Q: The target is a DUF4440 domain-containing protein from Burkholderiaceae: MNSIVNQVRELEESRWSAMISSDIDRLDILLNDRLSWVHSSGHYDGKTEFLGRMASGKVTYLSIEHSSDARAHGDKTVVVTGLAKMRVLADGREHELKNRYTNVWVNEGGVWQMVGWQSTPVGV

The starting minibinder is: QQDEDEEEDRQIRRILILARLLLRLMKKKGVNDKKQLAKVQRMVKKFKRRRKRRRSRRHPDDDDDDDFNPDYYKQLSQELKRRLYKL

Co-folded model of the target and the binder:
């Protein structure tokens, strides 16, 4: 039996993979309906806006390199902090991003979903 | 046959996700074209029923008179993506 930290690490890998493949169905399962996703530009997306940009092709994640640490806070919350280097195609322009991030996973009714993402640019 | 049933279920699920995203964004952005909103709402309801019938197929005589047409689903998905892009 894996710890909740290991469970969330597997879900994090699934989320990253789904973002690279634009797997909207998988992201719909992993992301909470109340998701707050704050991009490193300061722009805020809810779940619908985040998925809509990917589904429409306005945003495509071309490659993602990441490393992270995950810490449990009780048995229903895992906080993930990390560093991600991404190549992103947005509105026909390729961007290279290097961001420190925090995200939060919660368990509601036995299901783990990500409820928050916040990132801050570092040097690229 | 099994591969076709699984593929059709994936396509219906994709249509439902795209249509629900479109509907939510239209409402959030204050789109006031009631005919277009109702059209998307009807699409969501239609494909929810179709998926429910497929997943509960214990009655072979259920009214499912459409053959699986992957080009139809592909065209519909592309149209929904185009509309999402314009919002």
């Amino acid at each position: 039996m894996n710890s909740i930290v290991n469970q969330v690490r597997e879900l994090e890998e699934s989320r990253w993979s789904a973002m690279i493949s634009s797997d909207i169905d998988r992201l719909d399962i992993l992301l909470n309906d109340r998701l707050s996703w704050v991009h490193s530009s300061g722009h805020y997306d809810g779940k619908t806006e985040f998925l809509g940009r990917m589904a429409s092709g306005k945003v495509t994640y071309l490659s993602i390199e990441h490393s992270s640490d995950a810490r449990a806070h009780g048995d229903k919350t895992v906080v993930v902090t990390g560093l991600a280097k991404m190549r992103v195609l947005a509105d026909g322009r390729e961007h290279e991003l290097k961001n420190r991030y925090t995200n939060v996973w919660v368990n509601e009714g036995g299901v783990w979903q990500m409820v928050g993402w916040q990132s801050t640019p570092v040097g690229v | 046959q099994q591969d076709e049933d699984e593929e059709e279920d994936r396509q219906i699920r994709r249509i439902l996700i795209l249509a629900r995203l479109l509907l939510r964004l239209m409402k959030k952005k204050g789109v006031n074209d009631k005919k277009q909103l109702a059209k998307v709402q009807r699409m969501v309801k239609k494909f929810k029923r179709r998926r429910k019938r497929r997943r509960s197929r214990r009655h072979p005589d259920d009214d499912d008179d459409d053959d699986f047409n992957p080009d139809y689903y592909k065209q519909l998905s592309q149209e929904l993506k185009r509309r999402l892009y314009k919002l």

A: All structures and binding outcomes here are computer predictions, not measurements.

Q: Is the binder mutation L21->G worth synthesizing if my goal is tighter binding?

A: No, it is predicted to bind worse than the starting design, our first parent. L21, in the binder's helix 1, packs against target T48 and L51. Glycine has no side chain to cover them and tends to destabilize helices, either of which may explain why the variant finds no reliable pose.

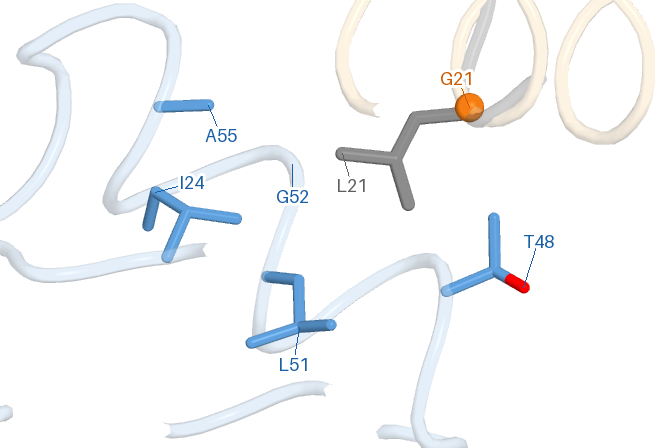
L21->G is overlaid on the parent's pose near target T48 and L51, with the old side chain gray, the new residue orange and the target blue. Only one of the repeated predictions is pictured each time, with dashes for its possible hydrogen bonds; only those that persist from model to model count as bonds in the text.

Q: Say what K81->F does to the interaction with the target.

A: It is predicted to loosen it. Binder K81, in helix 3, only grazes target A55 and S56, yet with phenylalanine the placement becomes uncertain. This edge may suit a flexible, charged chain better than a rigid ring.

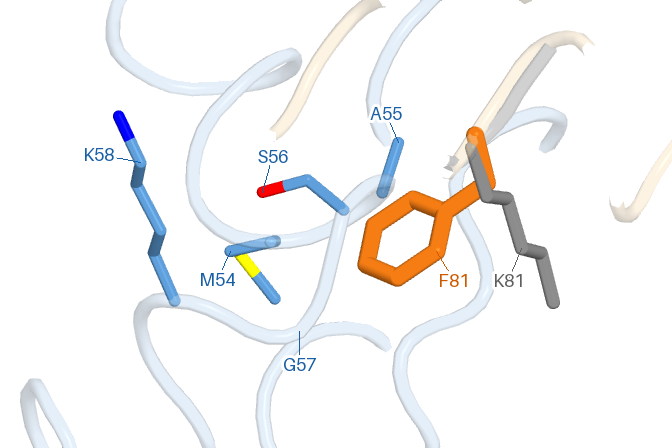
K81->F is overlaid on the parent's pose beside target A55 and S56.

Q: How does L18->M alter the way the binder recognises the target?

A: Predicted recognition improves, and this becomes the parent. Both side chains at this helix 1 position just brush target A55. Elsewhere, binder K81 now packs on target S56, while binder L25 loses its packing on target E49. Flexible methionine may let the helices settle differently, but its own contact doesn't explain the gain.

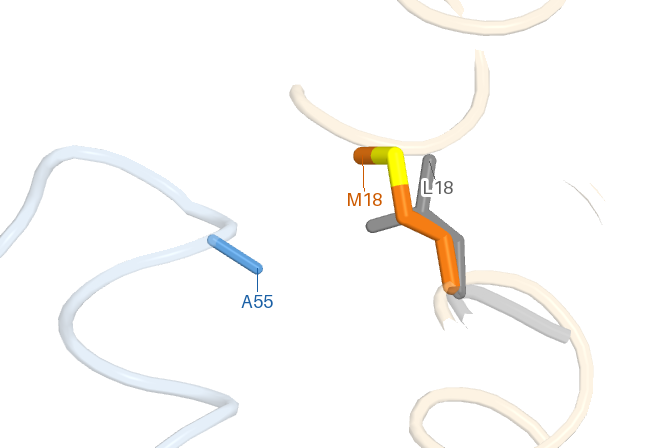
L18->M is shown beside target A55.

Q: Does L87->Q strengthen or weaken the complex?

A: It weakens the modelled complex. L87, the binder's last residue, lightly touches target K58, whereas glutamine makes no lasting contact. The pose shifts: binder L25 regains target E49, but binder Y85 comes off target G57. The leucine may help seat this end of the binder.

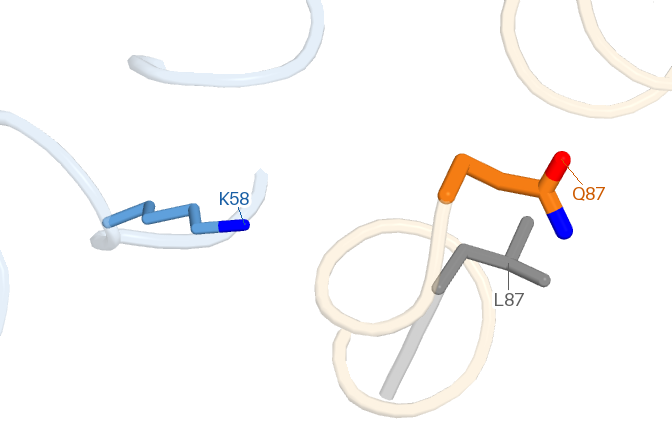
L87->Q is shown near target K58.

Q: Would K81->E be worth making for tighter binding?

A: No, it is expected to bind far worse. In this parent the lysine packs on target S56, and with glutamate no dependable pose emerges. Since both a ring and an acid do worse, lysine's combination of reach, flexibility and positive charge probably matters here.

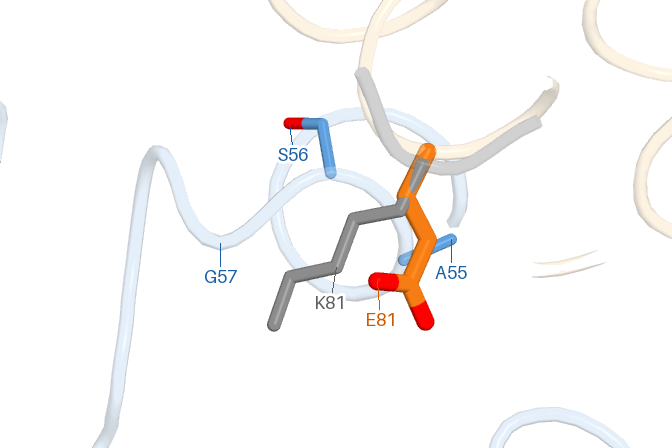
K81->E is shown with target A55, S56 and G57.

Q: What does Y85->T do to the interaction?

A: It loosens it greatly in the prediction, leaving the binding mode unresolved. Binder Y85, in helix 3, lies against target S56, G57 and K58, with a backbone hydrogen bond to K58. Threonine keeps a hydroxyl but is probably too short to span that stretch.

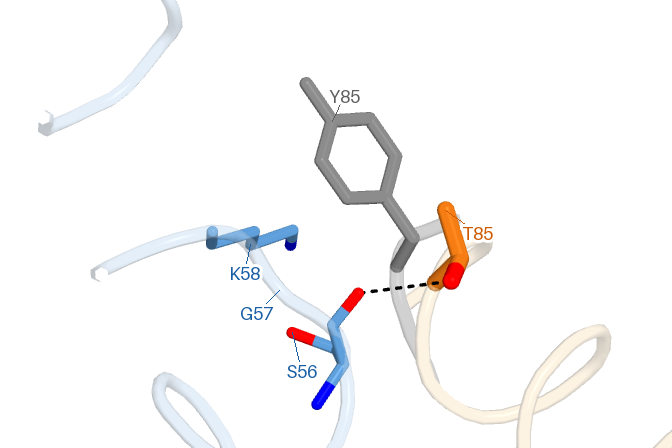
Y85->T is shown with target S56, G57 and K58.

Q: How does I17->F change recognition?

A: Predicted recognition worsens sharply. Binder I17, in helix 1, packs against target D25 and D28, and the phenylalanine variant cannot be placed with confidence. Both residues are hydrophobic, so the likely problem is shape: the ring may not fit so close to the target helix.

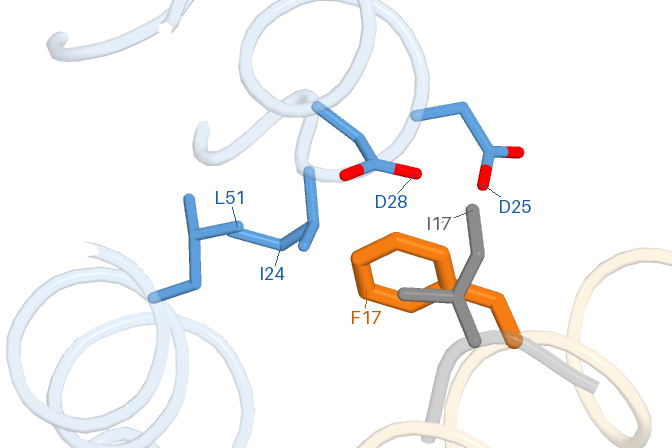
I17->F is shown among target I24, D25, D28 and L51.

Q: Does L21->Q make the complex stronger or weaker?

A: Much weaker, by prediction, and no clear pose remains. Glutamine is about leucine's size, but it brings a polar amide to the spot that packs on target T48 and L51. Together with the glycine result, this suggests the position needs nonpolar bulk.

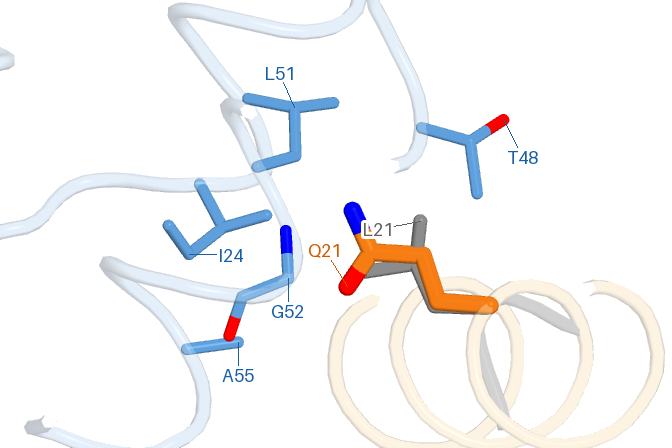
L21->Q is overlaid on the parent's pose near target T48 and L51.

Q: Is L84->V worth synthesizing?

A: No, predicted binding is far worse. Binder L84, in helix 3, rests on target S56, and with valine the docking is uncertain. Valine is shorter and less comfortable in a helix, so it may lose the reach or disturb this segment.

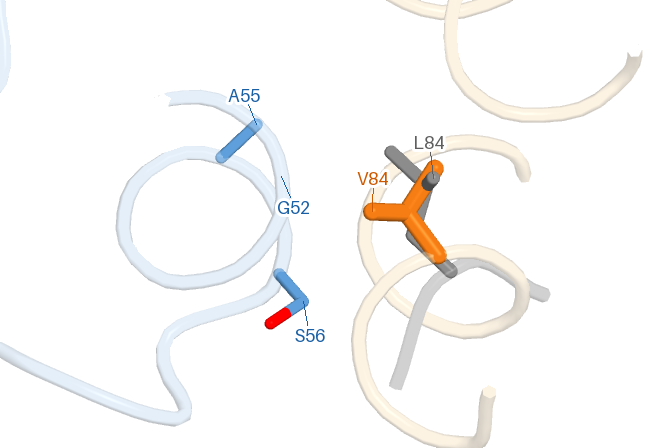
L84->V is overlaid on the parent's pose near target G52, A55 and S56.

Q: Say what K28->W does to the interaction.

A: It is predicted to loosen it. Binder K28, in helix 1, forms a salt bridge with target E49, which tryptophan merely skims. Binder K81 also loses its packing on target S56. The ring apparently cannot make up for the lost charge pair.

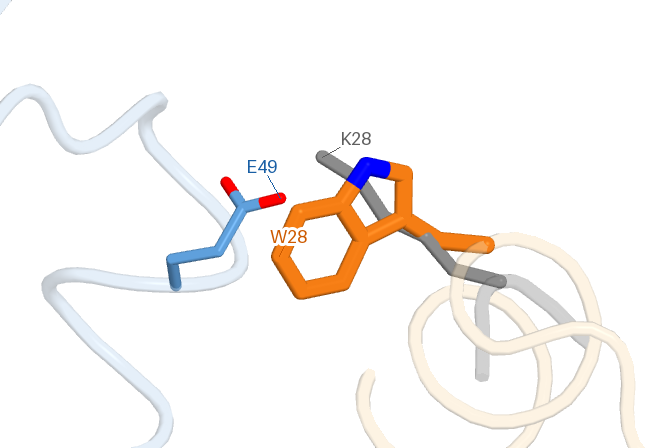
K28->W is shown beside target E49.

Q: How does L25->Q affect recognition?

A: It becomes much worse in the prediction, with no convincing pose. Binder L25 packs on target T48, one helical turn from binder L21. The two leucines probably form a continuous nonpolar strip that an amide interrupts.

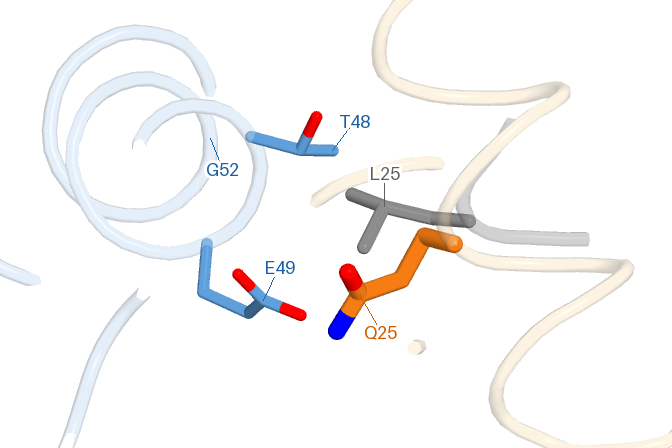
L25->Q is shown with target T48, E49 and G52.

Q: Does Y85->A strengthen or weaken the complex?

A: It greatly weakens the modelled complex, and the binder's position becomes uncertain. Alanine removes the ring that covers target S56, G57 and K58. It favors helices yet fares badly, as threonine does, which points to the missing ring as the cause.

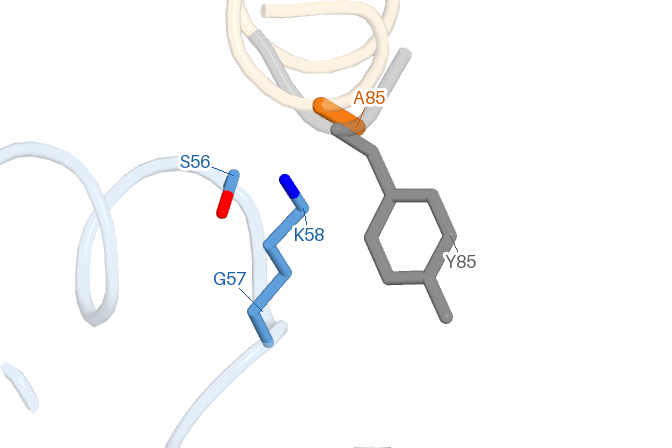
Y85->A is shown with target S56, G57 and K58.

Q: If I want tighter binding, should I make S77->Q?

A: Yes, it is predicted to bind better, and it joins L18->M in the parent. Neither serine nor glutamine at this helix 3 position keeps a contact with the target, so the contacts offer no explanation. Glutamine's greater helix preference might steady the segment carrying binder K81, L84 and Y85.

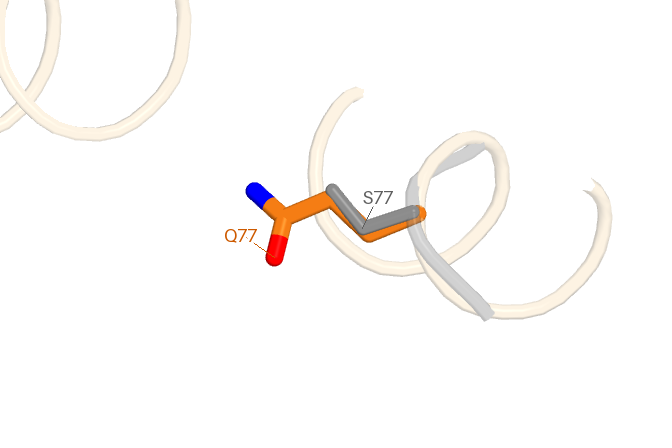
S77->Q is shown with no target residue close enough to draw.

Q: What does R24->E do to the interaction?

A: It tightens the predicted interaction substantially and is carried into the parent. Binder R24, in helix 1, packs on target T48; glutamate keeps that packing and adds a hydrogen bond to it. Binder R20 also gains a salt bridge with target D28, though it comes near the like-charged target K47. The new hydrogen bond and a less crowded set of positive charges may both help.

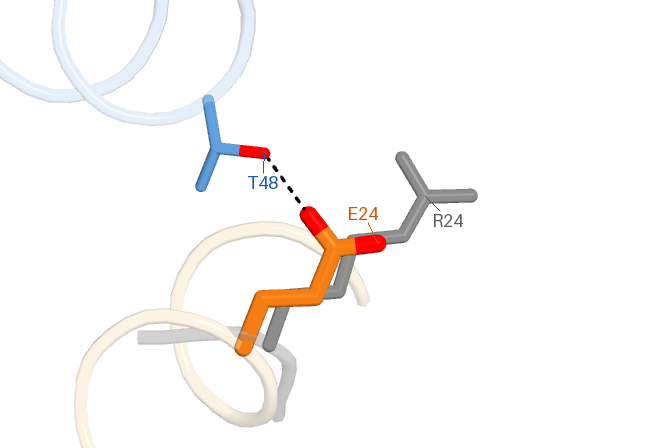
R24->E is shown beside target T48.

Q: How does L21->Y alter recognition?

A: Predicted recognition worsens greatly. Where leucine packs on target T48 and L51, tyrosine meets target E49, G52 and R53 in a shifted pose. Binder R10 gains target D25 and binder R13 gains target D28, but binder R14 loses target S22 and I24, and binder I17 loses target D25. The ring seems too large for the leucine's place, displacing the helix.

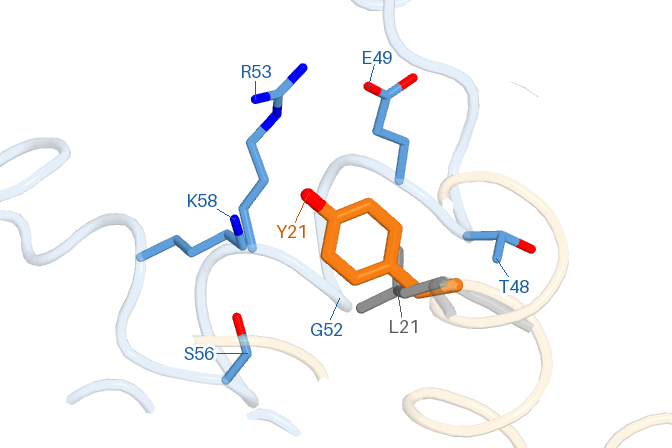
L21->Y is shown with the parent overlaid on the new pose, near target T48, E49, G52 and R53.

Q: Does L25->A strengthen or weaken the complex?

A: It is predicted to weaken it greatly. In this parent the leucine packs on target T48 and E49, while alanine holds neither, and binder L84 loses its packing on target A55. Taken with glutamine, this suggests the position needs both length and nonpolar character.

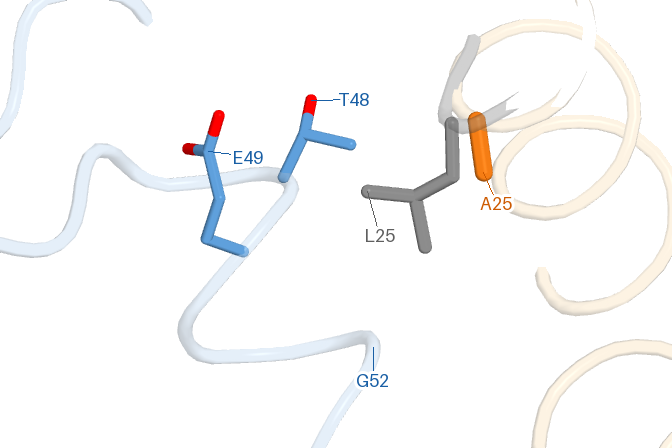
L25->A is shown with target T48, E49 and G52.

Q: Is R14->Q worth synthesizing for tighter binding?

A: No, it is expected to bind worse. Binder R14, in helix 1, hydrogen-bonds to the backbone of target S22 and packs on target I24. Glutamine only grazes target I24 and D25, and is probably too short to do both jobs.

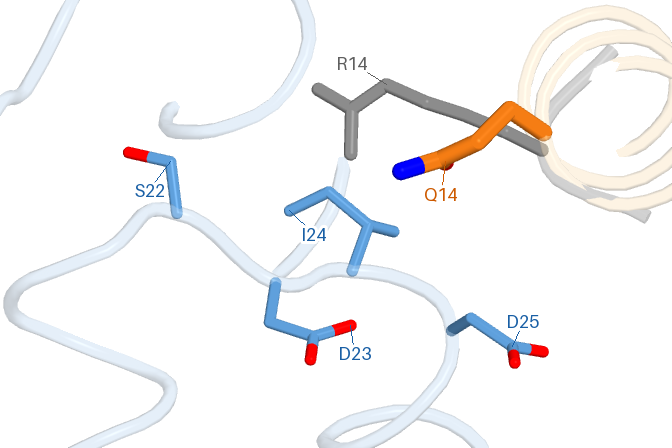
R14->Q is shown with target S22, D23, I24 and D25.

Q: Say what L23->M does to the interaction.

A: Nothing notable; the predicted interaction holds, and the parent stays as it is. Neither residue at this helix 1 position has a steady target contact, which fits a conservative swap making little difference.

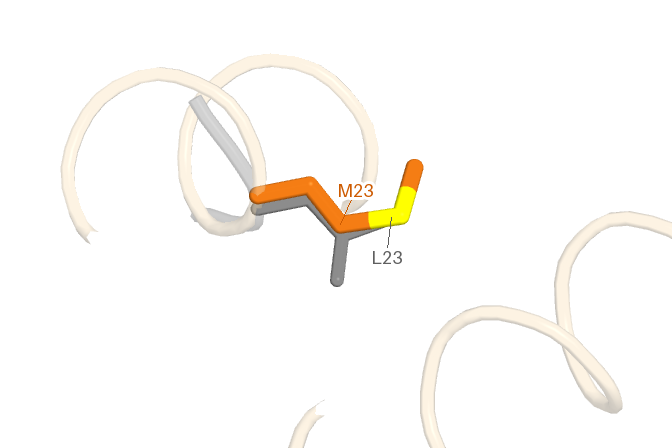
L23->M is shown with no target residue near enough to draw.

Q: Which design comes out best overall?

A: L18->M/R24->E/S77->Q, which is predicted to bind far better than the starting design, with a confidently modelled interface. Its sequence is: QQDEDEEEDRQIRRILIMARLLLELMKKKGVNDKKQLAKVQRMVKKFKRRRKRRRSRRHPDDDDDDDFNPDYYKQLQQELKRRLYKL

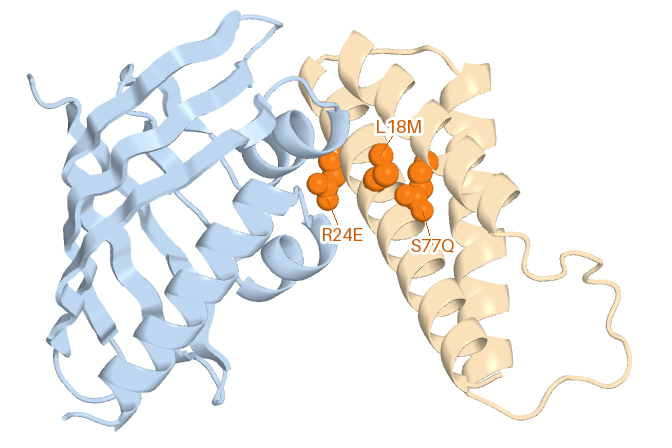
The final complex is shown with the target pale blue, the binder pale orange and the side chains of L18->M/R24->E/S77->Q as orange spheres.

Q: What does this target want from a binder?

A: The predictions favor two helices with closely fitted nonpolar side chains, bordered by polar partners. On binder helix 1, that means I17 against target I24, D25 and D28, L21 against target T48 and L51, and L25 against target T48 and E49.

Around them, the predictions favor binder E24 hydrogen-bonding to target T48, binder R14 reaching the backbone of target S22, and binder K28 pairing with target E49. Binder R13 and R20 form salt bridges with target D25 and D28, though neither is tested by mutation.

On helix 3, the favored residues are a long, flexible K81 on target S56, L84 on target A55 and S56, and the ring of Y85 along target S56 and K58, with L87 kept at the tail. Binder M18 and Q77 also help in the predictions, despite little or no direct contact.

The changes to avoid are aromatic rings at binder positions 17, 21, 28 and 81, small or polar residues at 21 and 25, shorter side chains at 14, 84 and 85, and an acid at 81.